# Shaping a nanobody interface against a tail assembly chaperone

Target, a tail assembly chaperone: MAVKLGDAPKTIEHIVKFKGTGQRLVFKVAFRNFTSSQFQALVASEISLGNLLVELITSWDAEVPLTAQGFADLEDHYPGVCAGFLEAWHDARRVAIEGN

Starting binder, a nanobody (VHH): AVQLQASGGGFVQPGGSLRLSCAASGFTYRVVLSGWFRQAPGKEREFVSAITESGEAIYYADSVKGRFTISRDNSKNTVYLQMNSLRAEDTATYYCARRVIVRDPVDGELWLRPVWGQGTQVTVSS

The site comprised a target helix bearing S36, Q40 and V43, a loop from A44 to S48, and further helical surface including L49, E75 and the stretch from A83 to R94. Of the binder's three variable loops, CDR3 ran alongside the target loop, while CDR1 and CDR2 faced the A83 to R94 stretch. Residues are numbered sequentially along each chain, without an antibody numbering scheme.

All structures and outcomes here were computed, and none was confirmed by experiment. Each trial altered the working design, meaning the best design up to that point.

## CDR3 and the flanking loops

Trial 1 combined L110A and L112W in CDR3. Binder L110 had rested against target L49 and E75, and binder L112 against target V43 and L86, with backbone hydrogen bonds to target L49 and I47, respectively. The variant was predicted to be a far worse binder than the working design and was set aside. It could not be placed reliably on the target. Lost packing at 110 or crowding at 112 could each have been responsible.

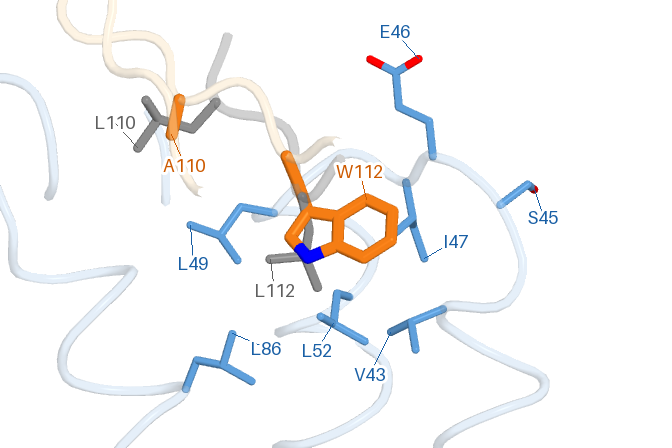
L110A and L112W are laid onto the earlier pose near target V43, I47, L49 and L86, with old side chains gray, new ones orange and target residues blue. Only one of the repeated predictions is pictured each time, with dashes for its possible hydrogen bonds; the text goes by what most predictions agree on, which may be fewer bonds.

Trial 2 made the change I101V, shortening a CDR3 side chain that touched target L49 and A83. In the prediction, this looked like a step backward, and isoleucine stayed. The binding arrangement became uncertain, suggesting that the extra carbon had helped fill this nonpolar patch.

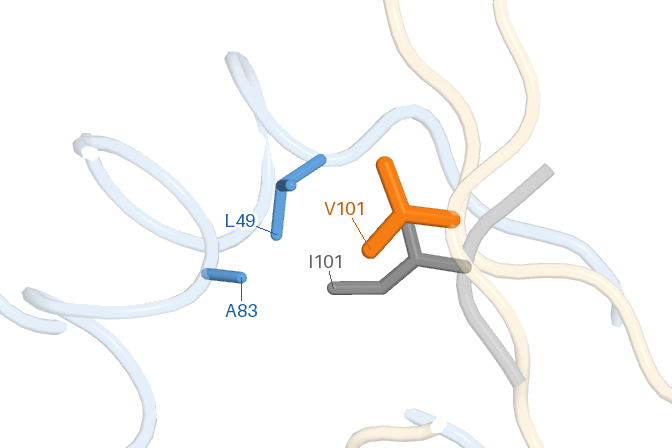
I101V is shown beside target L49 and A83.

Trial 3 paired E56S in CDR2 with W111Y in CDR3. Binder E56 had formed a salt bridge with target R94 while lying near the like-charged D91, and binder W111 had covered target E46, I47 and S48. Together the changes weakened predicted binding and were dropped. No dependable structure emerged to distinguish the loss of charge from the smaller ring as the cause.

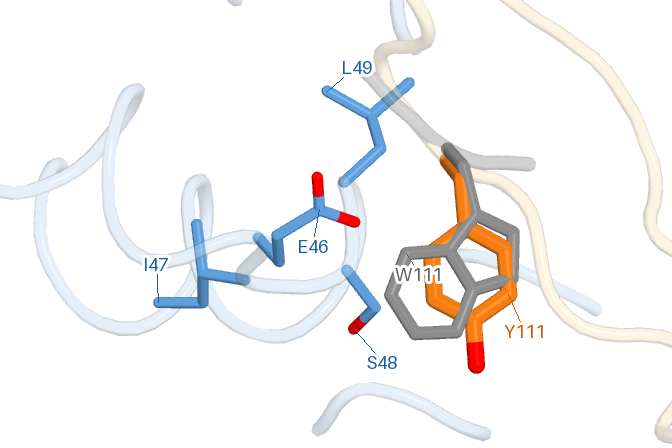
W111Y is shown with target E46, I47, S48 and L49.

Trial 4 introduced A57S in CDR2 and E109T in CDR3. Binder A57 had leaned on target R94, and binder E109 had hydrogen-bonded to target S48. Of the two designs, the better predicted binder was the variant, which became the working design. Its S57 formed a hydrogen bond to the backbone of target H90, while its T109 only grazed target S48. The new bond may have outweighed the lost one, but neither change was tested alone.

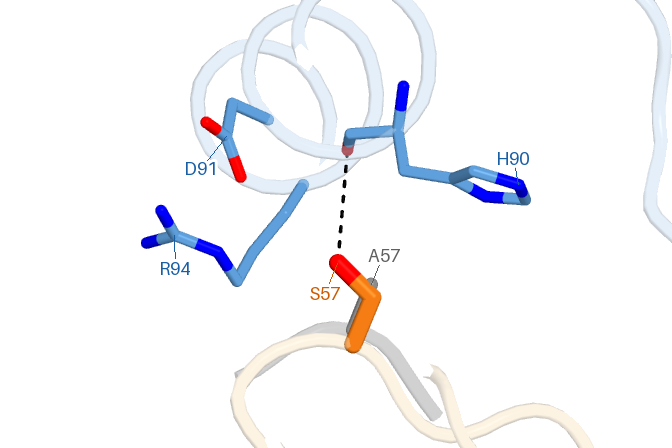
A57S is shown near target H90, D91 and R94.

Trial 5 combined R103Y and L110F in CDR3. Binder R103 had just reached target E75, and binder L110 lay against target L49 and E75. The variant was predicted to bind about as well, and the working design stood. Binder Y103 made no lasting contact, whereas F110 kept leucine's partners and backbone bond. Elsewhere, packing shifted, with target V43 meeting binder L33 and F47 in place of L112. Position 110 apparently had room for another large nonpolar residue.

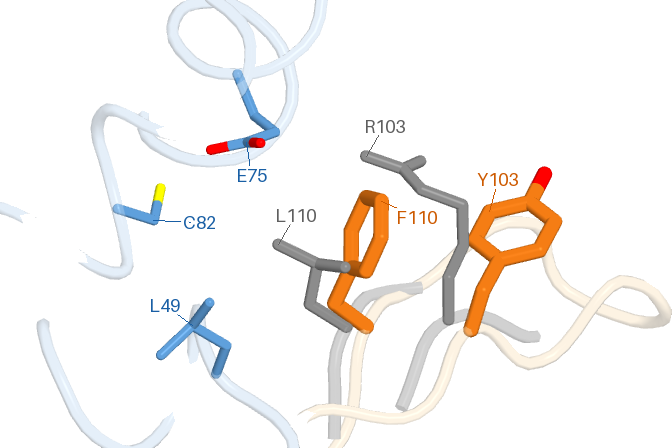
R103Y and L110F are shown with target L49, E75 and C82.

Trial 6 made the CDR3 changes W111I and R113N. Binder W111 had spanned target E46 to S48, and binder R113 had formed a salt bridge with target E46. For this target, the variant was a far worse predicted binder and was not kept. Its placement was unresolved. Removing both a broad ring and a positive charge plausibly loosened the hold on the target loop, although their shares could not be separated.

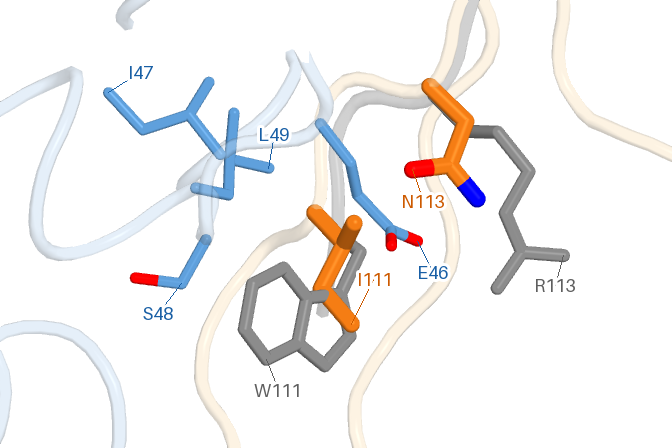
W111I and R113N are laid onto the earlier pose beside target E46, I47, S48 and L49.

Trial 7 tested R30N in CDR1, where arginine had formed a salt bridge with target E87. The computed result looked like a draw, so R30 remained. Binder N30 had no consistent partner, and binder S57 gained contact with target R94. The bridge seemed to contribute little, as is common when water competes for surface charges.

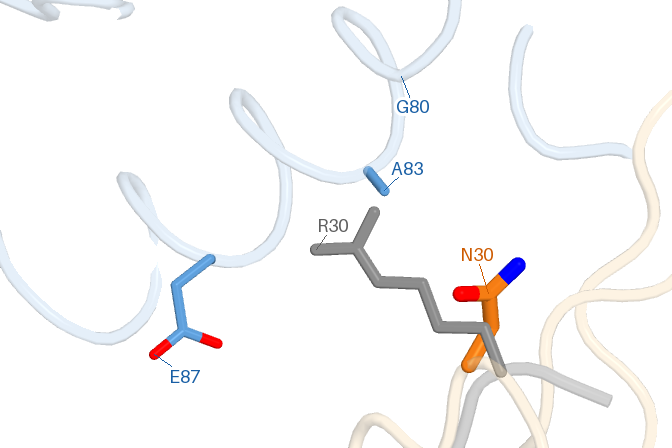
R30N is shown near target G80, A83 and E87.

## Around target V43 and H90

Trial 8 joined T52S in CDR2 with R99I in CDR3. Binder T52 had touched target H90, while binder R99 had lain against target V43 and hydrogen-bonded to its backbone. The pair greatly weakened predicted binding and was discarded. The complex could not be modelled with confidence. Isoleucine's side chain cannot form that hydrogen bond, which offered one explanation, though T52S may also have contributed.

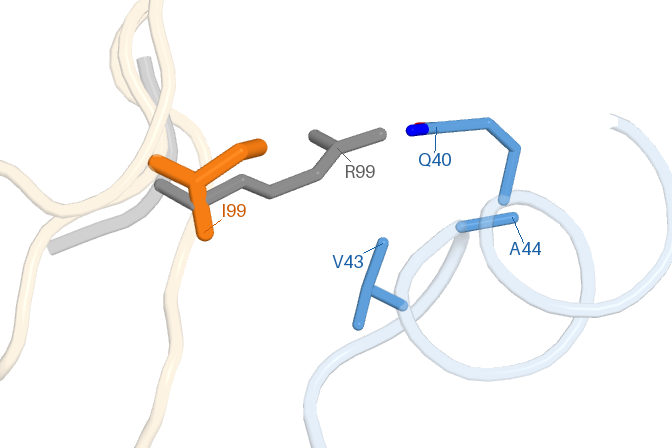
R99I is shown with target Q40, V43 and A44.

Trial 9 made the single change T52I at the binder's contact with target H90. Between the variant and the working design, the prediction favored the working design, which was retained. Binder I52 still touched the same histidine, so the contacts did not explain the decline.

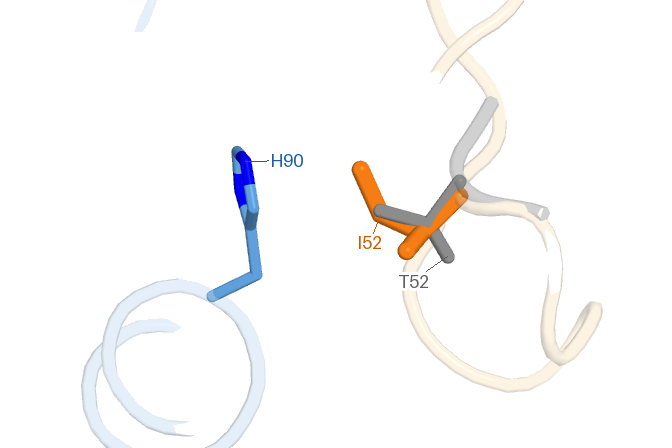
T52I is shown beside target H90.

Trial 10 combined R30I and R99P, replacing the arginines that engaged target E87 and the backbone of target V43. The variant was predicted to bind far worse and was left behind. It had no reliable position on the target. Because the bridge from binder R30 had seemed dispensable, suspicion fell on proline, which restricts the backbone and cannot donate a hydrogen bond. An effect of R30I was not excluded.

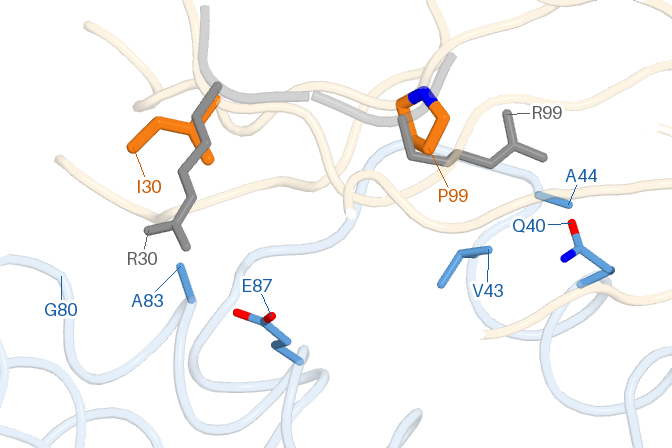
R30I and R99P are laid onto the earlier pose near target Q40, V43, A83 and E87.

Trial 11 introduced R99H alone, again replacing the arginine bonded to target V43. The variant was a far better predicted binder and became the working design. Binder H99 preserved both the packing and the hydrogen bond to the target backbone, so the contacts alone did not account for the gain. A compact ring may have supplied the same bond with less crowding or less loss of flexibility.

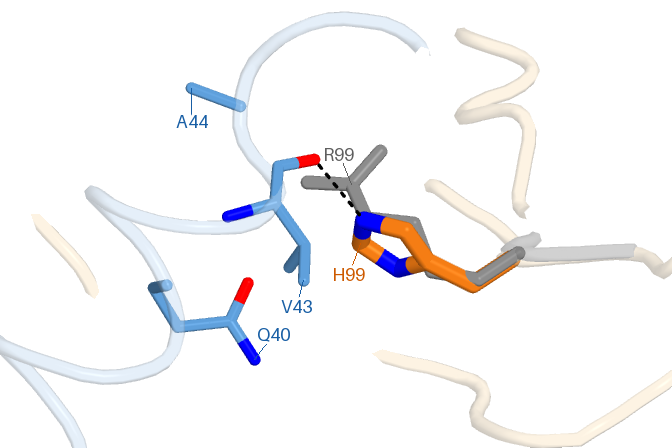
R99H is shown with target Q40, V43 and A44.

Trial 12 tested H99L, exchanging the ring bonded to target V43 for a nonpolar side chain of similar size. In the prediction, this looked like a large step backward, and histidine was kept. No trustworthy arrangement was found. Like the isoleucine and proline variants, it suggested that position 99 needed a hydrogen-bond donor.

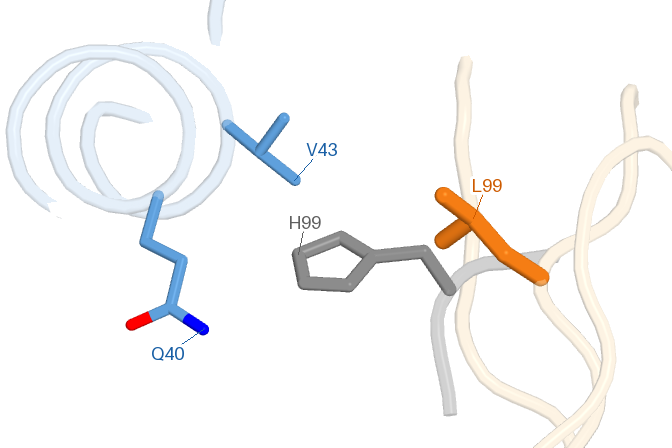
H99L is shown beside target Q40 and V43.

## Along the target loop and its neighboring helices

Trial 13 paired Y59H in CDR2 with R113H in CDR3. Binder Y59 had touched target S36 and hydrogen-bonded to target H90, while binder R113 had paired with target E46. The changes weakened modelled binding and were not carried forward. Binder H59 lay against target R93 and R94 instead, and binder H113 scarcely reached target E46. A new hydrogen bond from binder S54 to target E87 apparently failed to offset the combined losses.

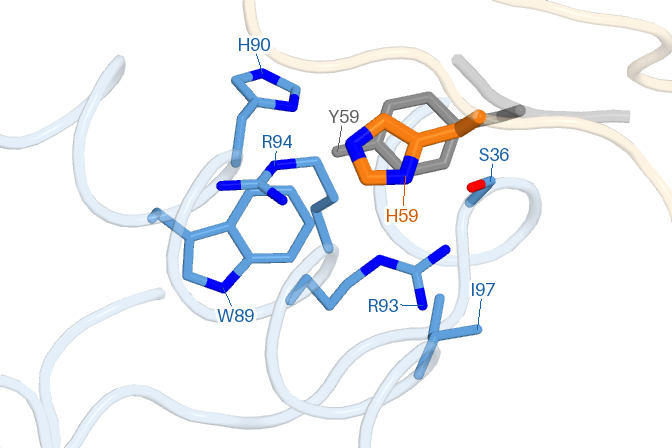
Y59H is shown among target S36, H90, R93 and R94.

Trial 14 made the change D107T at a CDR3 position with no persistent target contact. Of the two designs, neither was the better predicted binder, and D107 stayed. Threonine also found no partner, which probably explained the indifference.

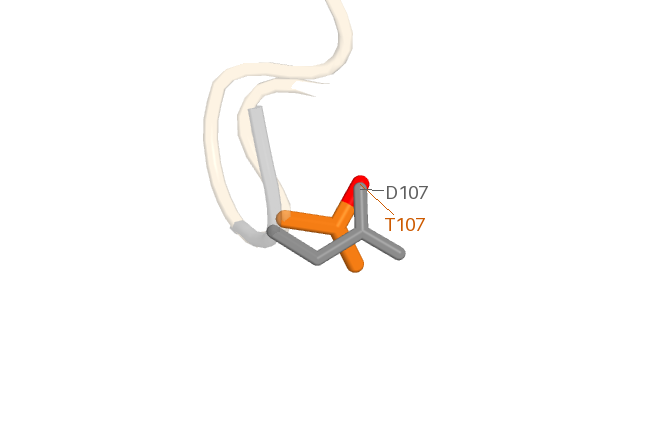
D107T is shown with no target residue close enough to be drawn.

Trial 15 tested L112N in CDR3, where leucine had contacted target V43 and L86 and shared a backbone hydrogen bond with target I47. The variant was predicted to bind far worse and was rejected. Binder N112 kept the backbone bond but touched target L52 instead, and binder H99 lost its bond to target V43. Binder S57 and Y59 gained contacts with target R94 and the H90 backbone, respectively. These probably could not repay the cost of placing a polar amide among nonpolar side chains.

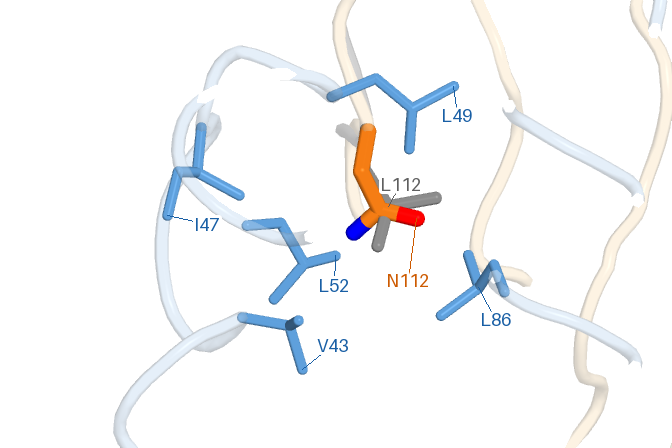
L112N is shown among target V43, I47, L49, L52 and L86.

Trial 16 introduced P114S in CDR3, where proline had rested against target S45. The variant was computed to be a far worse binder, so proline stayed. Binder S114 only brushed target V43 and A44. Binder H99 lost its hydrogen bond, and binder L112 left target V43 and L86 for L52, although binder E56 regained its salt bridge with target R94. Proline's rigidity may have held CDR3 in the shape its other contacts required.

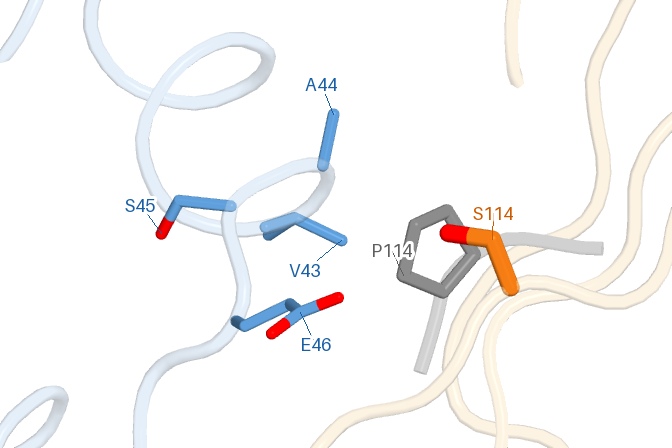
P114S is shown beside target V43, A44, S45 and E46.

Trial 17 made the change L33D in CDR1, where leucine had lain against target H90. The predicted result looked like an improvement, and the change was kept. Binder D33 made only glancing contact with target F39 and H90, and the salt bridge between binder E56 and target R94 returned. A smaller, polar residue may have let neighboring side chains settle. The bridge alone was an incomplete explanation, since it had also appeared with P114S.

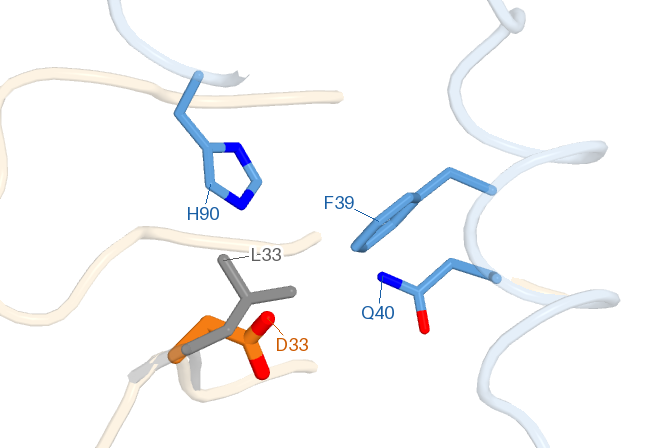
L33D is shown near target F39, Q40 and H90.

## The whole interface

The best design carried L33D, A57S, R99H and E109T. It was predicted to bind far better than the starting design, with a confidently modelled interface.

Final sequence: AVQLQASGGGFVQPGGSLRLSCAASGFTYRVVDSGWFRQAPGKEREFVSAITESGESIYYADSVKGRFTISRDNSKNTVYLQMNSLRAEDTATYYCARHVIVRDPVDGTLWLRPVWGQGTQVTVSS

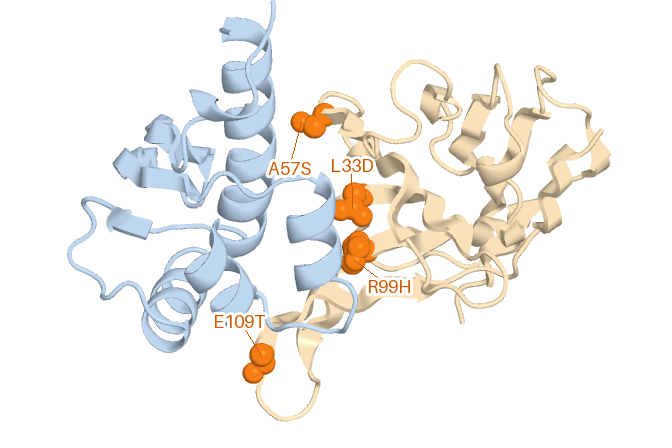
The final complex is shown with the target pale blue, the binder pale orange and the side chains that differ from the start as orange spheres.

The predictions favored a binder anchored through CDR3. Position 99 did best with a compact hydrogen-bond donor, histidine, facing the backbone of target V43. Isoleucine at 101 and leucine at 112 suited the nonpolar surface, and proline at 114 appeared to support them. Position 110 accepted leucine or phenylalanine, and the backbones of 110 and 112 bonded to the target's. Paired changes gave less direct support for tryptophan at 111 and arginine at 113.

Around target H90, the predictions favored aspartate over leucine at binder position 33 and threonine over isoleucine at 52. Support for binder E56, S57 and Y59, as for T109 in CDR3, came only from paired changes. Binder positions 30 and 107 tolerated neutral polar replacements. The changes to avoid, by these predictions, were a nonpolar residue at 99, a shorter one at 101, a polar one at 112 and loss of the proline at 114.